Engineer: What is the target, and where is the site?

Analyst: It is a DUF3883 domain-containing protein from Priestia megaterium, possibly just one domain of it. The site spans helices, strands and loops, with hydrophobic side chains among polar and acidic ones.

Engineer: The target sequence is: MGFNGEILVLNCEKQDLINHGRPDLAEQVVHTSVIEGDGAGFNTLSFTPHGEPKFIEVKTTTGGKGTPFTMTLNEVAFSEIHANHYYLYRLYNYNRIMNSGELYILEGDISRERELLATQFRVY

The starting binder, a nanobody, is: QVQLQESGGGSVQAGGSLRLSCVASGSIRSIYLMDWYRQAPGKQRELVAGISSGGSTNYGDFVKGRFTISRDNAKNTVYLQMDSLKPEDTAVYYCAAIIRTRSGRVGIYWGHGTQVTVSS

The predicted pose of the binder on its target:
């Protein structure tokens, strides 16, 4: 379940900030679940311990580390524009019962870090 | 309700300078990122400069040290000092920001744009 994985990451981000002596930043970590249209391009706002914003997109799978994932055009564009603050968190081997999984992180412009294959097209 | 308002655009000769301002107003709890974009007719919108709430800045490659972004947090205002202007800098310049509203929602907000025209 993607939402439960997003909440897991949110809580981990809060705890990490508390552990770094920044409970003030942990209070500001928020799940940006309100995506009206495709405008946001990320689903979690967090911070570095130094106070820089982290714009995080969480992608959850019960599959293994190599399981492909999709990104919307808005998500790709956001990573290109805000590369200095963009993070894609891939939560894999996600266990729905235990609410647990393993994580890898892609930072910055996703189009420069991975090959993208177009899979859906809007026809006019 | 959040609004961004640009000002400071206009016409200038090549080699001249302009200073753009963008004021964010309304139901604002926090501003995490403020950016300047530009769009010339027939071209894609491109990042000119950005500044984070933590003070980190970045610039489009075409800027090459000619522009400086700054922020006044007390006034929810971002500035773009544009020096050594060239005709190819002619565009509509837009302010954008990532803002948390007082209701707690986080979103991207855009201004209406201000025209910058650089004549040779």
């Amino acid at each position: 379940m993607g939402f439960n994985g997003e909440i897991l990451v949110l809580n981990c981000e809060k705890q990490d900030l508390i552990n770094h002596g920044r409970p003030d930043l942990a209070e500001q970590v928020v799940h940006t679940s309100v995506i009206e249209g495709d405008g946001a391009g990320f689903n979690t706002l967090s911070f570095t311990p130094h106070g820089e914003p982290k714009f995080i997109e969480v992608k959850t799978t019960t599959g293994g580390k190599g399981t492909p994932f999709t990104m919307t055009l808005n998500e790709v564009a956001f990573s290109e524009i805000h590369a200095n603050h963009y993070y894609l968190y891939r939560l894999y081997n996600y266990n729905r019962i235990m609410n647990s999984g393993e994580l890898y992180i892609l930072e910055g412009d996703i189009s420069r870090e991975r090959e993208l294959l177009a899979t859906q097209f809007r026809v006019y | 309700q959040v609004q961004l308002q640009e000002s400071g655009g206009g016409s200038v000769q090549a080699g001249g300078s302009l200073r753009l301002s963008c004021v964010a107003s309304g139901s604002i709890r926090s501003i995490y990122l403020m950016d300047w974009y530009r769009q010339a007719p027939g071209k894609q919108r491109e990042l000119v400069a950005g500044i984070s709430s933590g003070g980190s800045t970045n610039y489009g490659d075409f800027v090459k040290g000619r522009f400086t972004i700054s922020r006044d947090n007390a006034k929810n205002t971002v500035y773009l000092q544009m020096d050594s202007l060239k005709p190819e800098d002619t565009a509509v310049y837009y302010c954008a920001a990532i803002i948390r509203t007082r209701s707690g929602r986080v979103g991207i907000y855009w201004g209406h744009g201000t025209q910058v025209t650089v004549s040779s």

Numbering is sequential along each chain, with no antibody scheme. How does the binder sit?

Analyst: All structures and outcomes here are computed, with nothing measured in a lab. In CDR1, binder Tyr32 rests against target Leu45 and Phe47, and Leu33 against target Phe55 and His82. In CDR2, Ser52 and Ser56 hydrogen-bond to target Glu52. In CDR3, Ile98 meets target Phe55 and Phe78, and Ile108 meets target Ala40. Framework Tyr37 touches target Ile81.

Engineer: All changes are to the binder, and each variant is compared with the parent sequence, the best so far. Briefly, what does Arg29Ile/Ser30Arg/Arg105Glu/Ile108Thr do to binding?

Analyst: No effect is predicted, so the parent sequence stays. Apart from Ile108 against target Ala40, these positions have little contact to lose. The variant cannot be placed reliably, so its contacts are unknown.

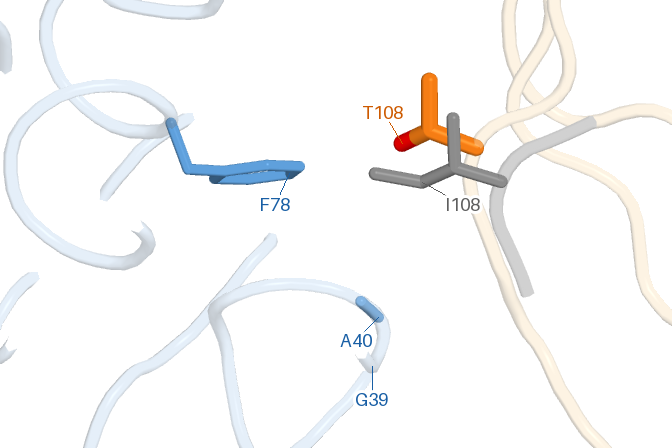
Ile108Thr near target Gly39, Ala40 and Phe78, with the old side chain gray, the new one orange and target residues blue. Only one of the repeated predictions is pictured each time, with dashes for its possible hydrogen bonds; the text follows the consensus of the predictions, so the two can differ.

Engineer: Would you keep or drop Ser30Phe/Tyr32Gln/Ser56Gly/Ile108Val?

Analyst: Drop it; predicted binding suffers. No dependable pose emerges. Gln32 lacks the ring that covers target Leu45 and Phe47, and Gly56 lacks the hydroxyl that reaches target Glu52. Either could matter, but no change is isolated.

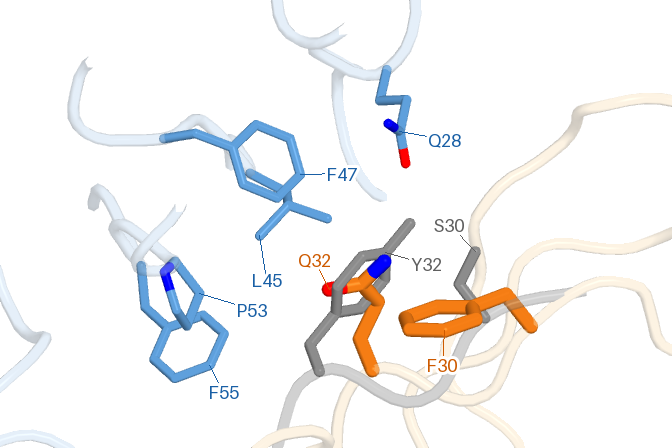
Tyr32Gln and Ser30Phe near target Gln28, Leu45, Phe47 and Phe55.

Engineer: Rate Gly54Ser as positive, negative or null for affinity.

Analyst: Null, most likely, by prediction, and it is not carried forward. Gly54, in CDR2, only grazes target Gly51 and Glu52. With the variant's pose uncertain, there is no evidence that a small polar side chain adds anything.

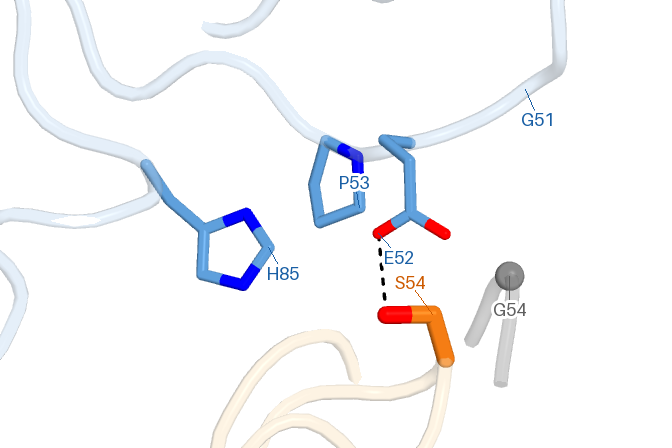
Gly54Ser near target Gly51, Glu52, Pro53 and His85.

Engineer: Is binding preserved, improved or reduced following Tyr32Leu/Leu33Pro/Ser52Asn/Ser56Thr?

Analyst: Reduced, in the prediction, so the parent sequence stands. This alters both hydrophobic contacts in CDR1 and both serines bonded to target Glu52, and proline also restricts the backbone. Without a trustworthy pose, the contacts cannot assign blame.

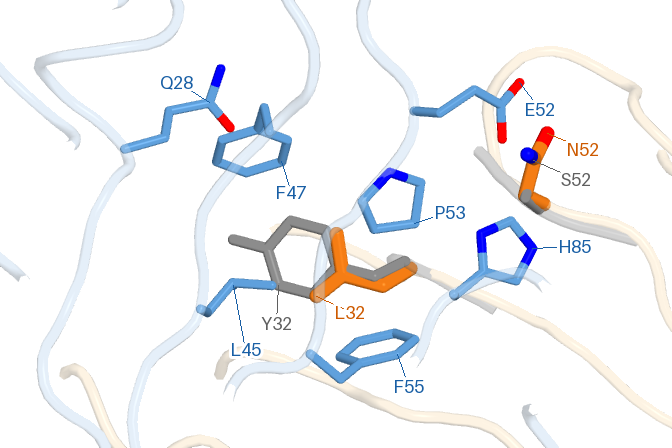
Tyr32Leu and Ser52Asn, laid onto the parent pose, near target Leu45, Phe47, Glu52 and His85.

Engineer: And briefly, Tyr32Arg/Asp35Gly/Asn58Asp/Ile98Val?

Analyst: It impairs predicted binding and is set aside. Asp35 and Asn58 only brush target His82 and Asn84. Arg32 may bring a charge to a hydrophobic patch, and Val98 offers less surface to target Phe55 and Phe78. With the pose unresolved, these remain guesses.

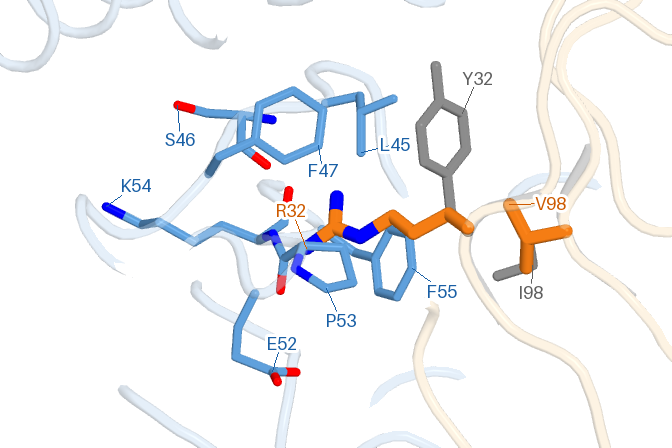
Tyr32Arg and Ile98Val, laid onto the parent pose, near target Leu45, Phe47 and Phe55.

Engineer: Keep or drop Tyr32Asn alone?

Analyst: Drop it; modelled binding suffers. The variant has no settled pose, but this time one change is responsible. Asparagine is probably too short and polar to replace tyrosine over target Leu45 and Phe47.

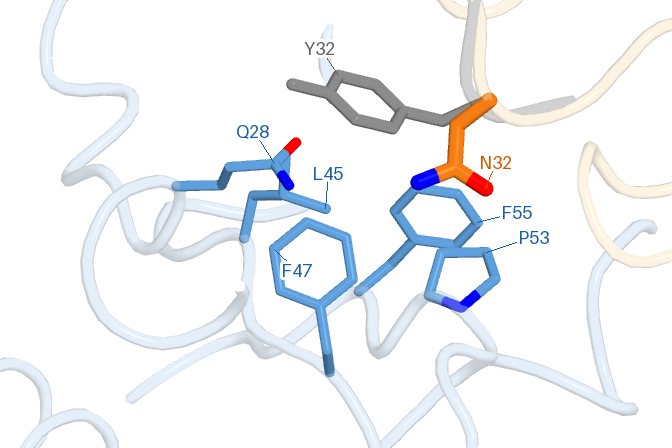
Tyr32Asn, laid onto the parent pose, near target Leu45, Phe47 and Phe55.

Engineer: How do you rate Gly54Val?

Analyst: Positive for predicted affinity, and it becomes the parent sequence. Valine sits firmly against target Gly51 and Glu52, which glycine only skims. Binder Leu33 gains target His85, while Ser52 loses target Pro53. Since serine makes no difference, the benefit plausibly comes from valine's nonpolar bulk.

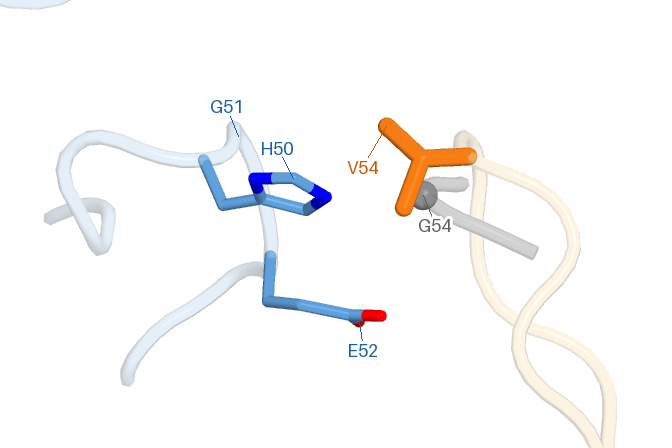
Gly54Val near target His50, Gly51 and Glu52.

Engineer: What happens to binding with Ser30Asn/Tyr59Val/Gly107Arg/Ile108Arg?

Analyst: It is predicted to improve, and all four changes join the parent sequence. In CDR3, Arg107 lies against target Glu36, where glycine only grazed Ile35. Arg108 trades isoleucine's contacts with target Ala40 and Phe78 for Asp38, Gly39 and a hydrogen bond to His82. Asn30 lightly touches target Gln28, and position 59 makes no lasting contact before or after. Positive charges should suit this acidic loop, though the credit cannot be divided.

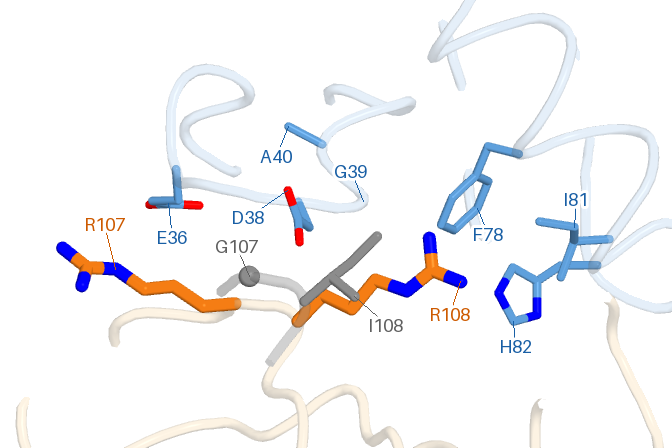
Ile108Arg and Gly107Arg near target Glu36, Asp38, Gly39 and His82.

Engineer: In brief, what about Asp35His/Val54Met/Arg100Ile/Arg108Thr?

Analyst: It greatly impairs predicted binding, so we discard it. In the parent sequence, CDR3's Arg100 leans on target Gln28 and hydrogen-bonds to its backbone. The variant removes that arginine and Arg108, and replaces the valine beside target Gly51. No reliable pose shows which matters most.

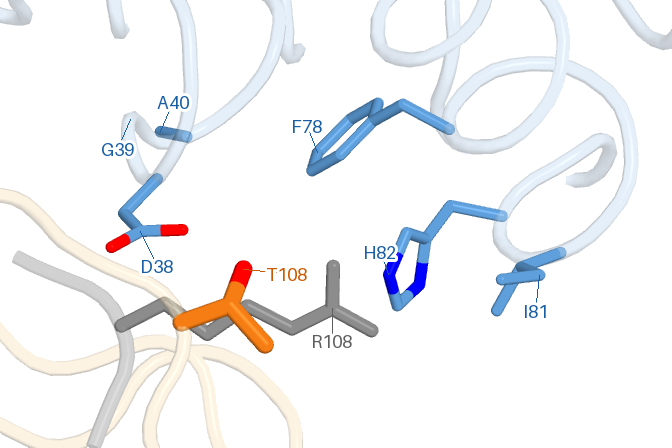
Arg108Thr near target Asp38, Gly39 and His82.

Engineer: Would you keep Tyr32Phe/Asp35Tyr/Ile98Phe/Arg107Phe?

Analyst: Drop it; computed binding suffers badly. Tyr32 by now also touches target Pro53 and hydrogen-bonds to Gln28, a bond phenylalanine cannot make. New rings at 35 and 98 might crowd target His82 and Phe55, and Phe107 has no charge for target Glu36. The pose is too uncertain to test these ideas.

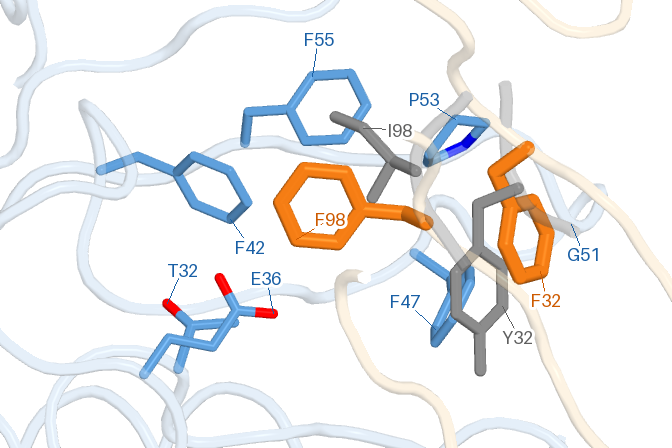
Tyr32Phe and Ile98Phe near target Phe42, Phe47, Pro53 and Phe55.

Engineer: Positive, negative or null for Tyr32Met?

Analyst: Most likely null for predicted affinity, so tyrosine stays. Methionine keeps target Leu45 and Phe47 but gives up Pro53 and the Gln28 hydrogen bond, and binder Val106 loses target Leu45. Covering the hydrophobic patch seems to matter more than the hydroxyl or the ring itself.

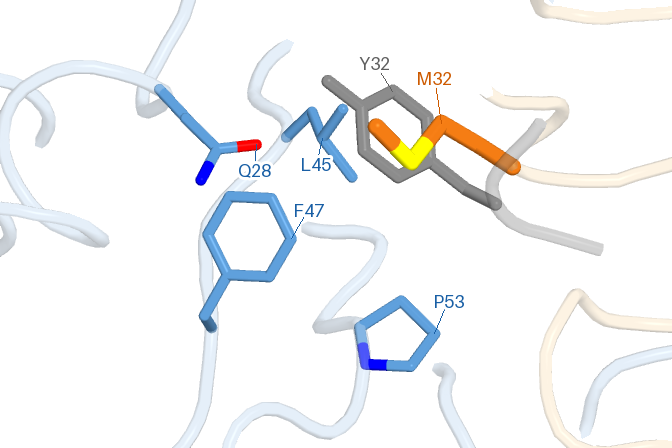
Tyr32Met near target Gln28, Leu45, Phe47 and Pro53.

Engineer: Is binding preserved, improved or reduced with Tyr32Leu alone?

Analyst: Sharply reduced, according to the prediction, and it is dropped. There is no credible pose to inspect, but hydrophobicity alone appears insufficient. Branched leucine may lack the reach of tyrosine or flexible methionine toward target Leu45 and Phe47.

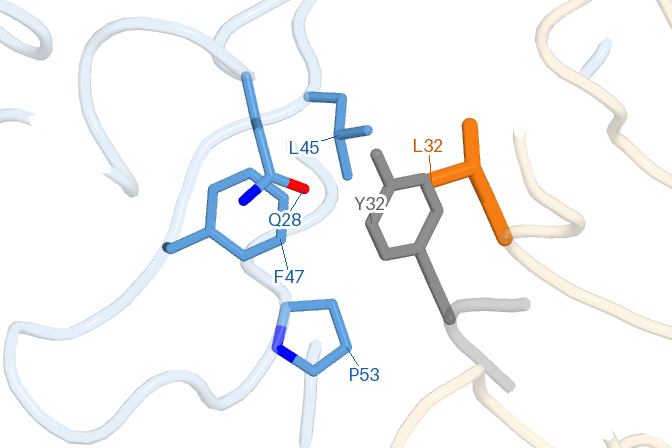
Tyr32Leu near target Gln28, Leu45, Phe47 and Pro53.

Engineer: Briefly, Asn30Ser/Val54Gly/Arg100Leu/Arg108Thr and binding?

Analyst: It impairs modelled binding, so the parent sequence holds. Ser30 leaves target Gln28, and Gly54 loosens against Gly51 and Glu52. Leu100 loses the bond to Gln28 and just brushes target Val30, while Thr108 only grazes target Phe78 and His82. Binder Tyr32 and Val106 lose contacts too. Gains elsewhere, including Tyr32 against target Phe55 and Ile98 against His82, apparently do not compensate.

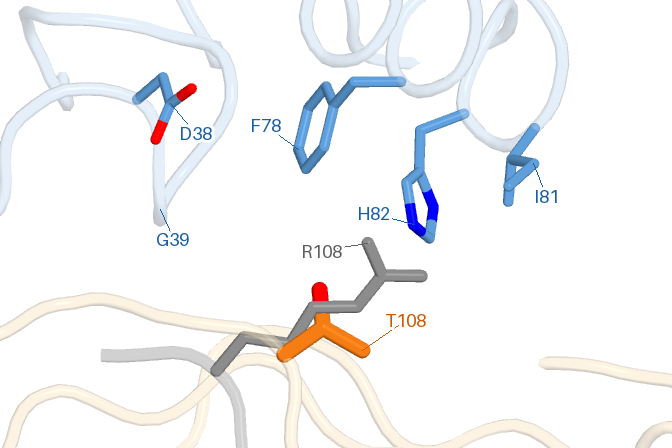
Arg108Thr near target Asp38, Gly39, Phe78 and His82.

Engineer: Keep or drop Leu33Phe?

Analyst: Either would do, as predicted binding doesn't shift; leucine stays. Phenylalanine retains target Phe55 and His85 and adds His82, but binder Arg108 loses target Gly39 and its hydrogen bond to His82. The gain and losses may cancel.

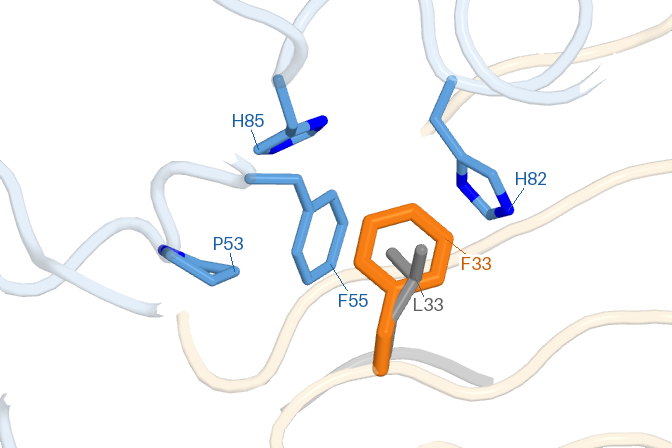
Leu33Phe near target Phe55, His82 and His85.

Engineer: Rate Arg100Thr.

Analyst: Negative for predicted affinity, so it is not adopted. Threonine makes no lasting contact, probably being too short to reach target Gln28, and the pose shifts. Binder Tyr32 gains target Phe55, Leu33 gains Phe78, and Asp35 bonds to His82. Meanwhile binder Tyr37 loses target Ile81, Val54 loses Gly51, and Ser52 loses its bond to Glu52.

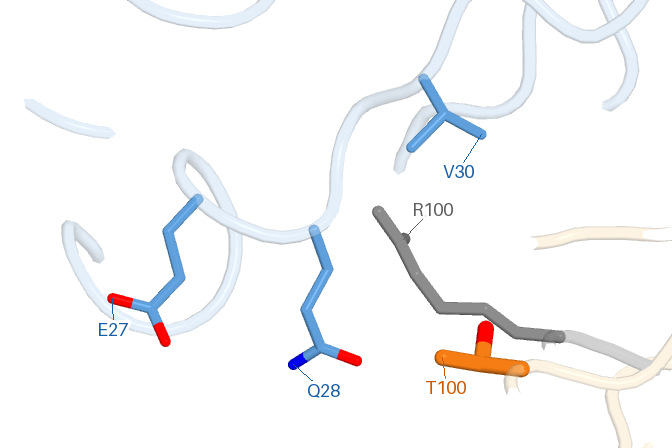
Arg100Thr near target Glu27, Gln28 and Val30.

Engineer: How does binding fare following Arg107Tyr?

Analyst: It is reduced in the model, and arginine stays. Tyrosine fails to hold the contact with target Glu36, and binder Arg108 loses target Gly39. This suggests that a long, positive side chain helps keep CDR3 against the acidic loop.

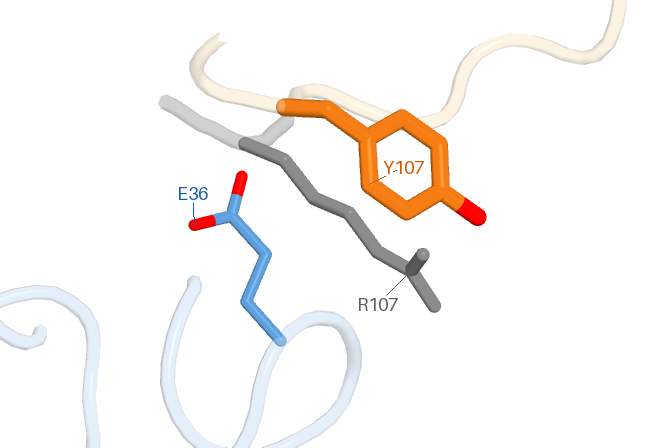
Arg107Tyr near target Glu36.

Engineer: Briefly, Arg100Ile alone?

Analyst: It severely impairs predicted binding and is dropped. The binder cannot be positioned with confidence. Like threonine, isoleucine lacks arginine's reach and presumably cannot bond to the backbone of target Gln28. The contacts don't explain why it costs more.

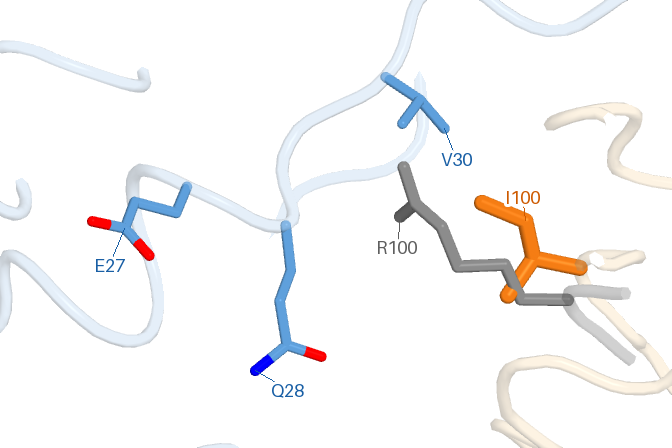
Arg100Ile near target Glu27, Gln28 and Val30.

Engineer: Would you keep or drop Ser56Asp?

Analyst: Keep it; predicted binding improves greatly, making this the parent sequence. Where serine bonded to target Glu52, aspartate hydrogen-bonds to target Asn84 and His85 and rests against Asn84. Its negative charge should disfavor Glu52 and suit those hydrogen-bond donors.

The pose shifts: binder Tyr32 gains target Phe55, Leu33 gains Phe78, and Asp35 bonds to His82. Binder Tyr37 leaves target Ile81, and the bonds from Tyr32 to Gln28 and from Ser52 to Glu52 go. The same gains accompany Arg100Thr, so the advantage probably depends on aspartate's own bonds, with Arg100 still in place.

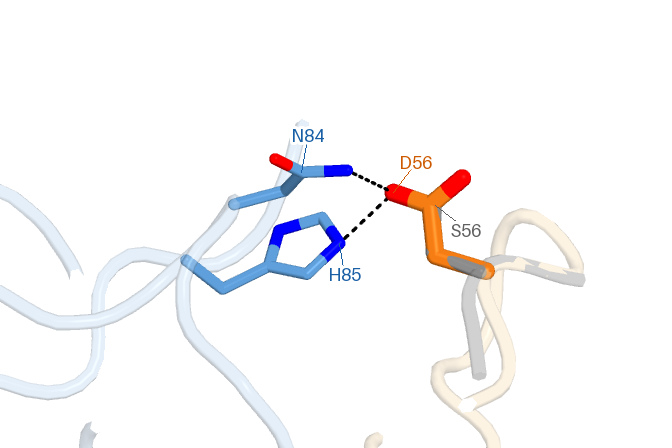
Ser56Asp near target Asn84 and His85, with the old binder laid onto the new pose.

Engineer: Which design is best overall?

Analyst: That last one, carrying Ser30Asn/Gly54Val/Ser56Asp/Tyr59Val/Gly107Arg/Ile108Arg. Its predicted binding is far better than the start's, and its interface is modelled with confidence.

Its sequence is: QVQLQESGGGSVQAGGSLRLSCVASGSIRNIYLMDWYRQAPGKQRELVAGISSVGDTNVGDFVKGRFTISRDNAKNTVYLQMDSLKPEDTAVYYCAAIIRTRSGRVRRYWGHGTQVTVSS

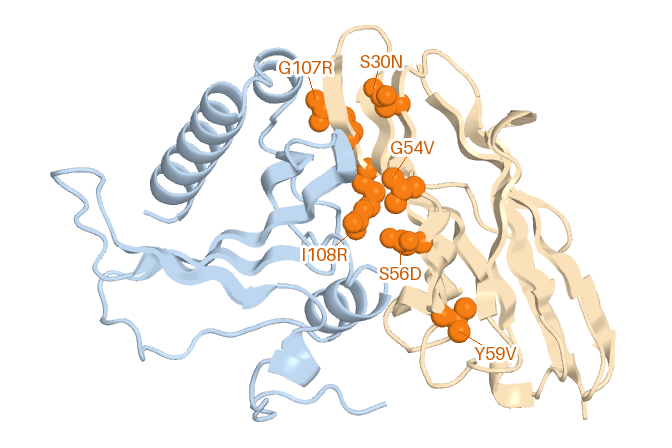
The whole final complex, with the target pale blue, the binder pale orange and side chains that differ from the start as orange spheres.

Engineer: So what does this target want from a binder?

Analyst: The predictions favor a hydrophobic center with polar anchors around it. Binder position 32 needs a long nonpolar surface, from tyrosine or methionine, over target Leu45 and Phe47. Position 33 takes leucine or phenylalanine against target Phe55. In the final pose, binder Ile98 meets target Phe42, Val106 meets Val30 and Leu45, and framework Leu47 meets Ala77, Phe78 and Ile81, though none of these is tested alone.

The favored anchors are binder Asp56, bonded to target Asn84 and His85, and Arg100, bonded to the backbone of Gln28. Binder Asp35 and Ser52 add bonds to target His82 and His85. Valine at 54 and arginine at 107 are favored in earlier poses, though neither is a main contact in the final one. Arg108 ends against target Ile35 and bonded to the Ala40 backbone, but its contribution is never isolated.

The predictions advise against asparagine or leucine at binder position 32, threonine or isoleucine at 100, and tyrosine at 107.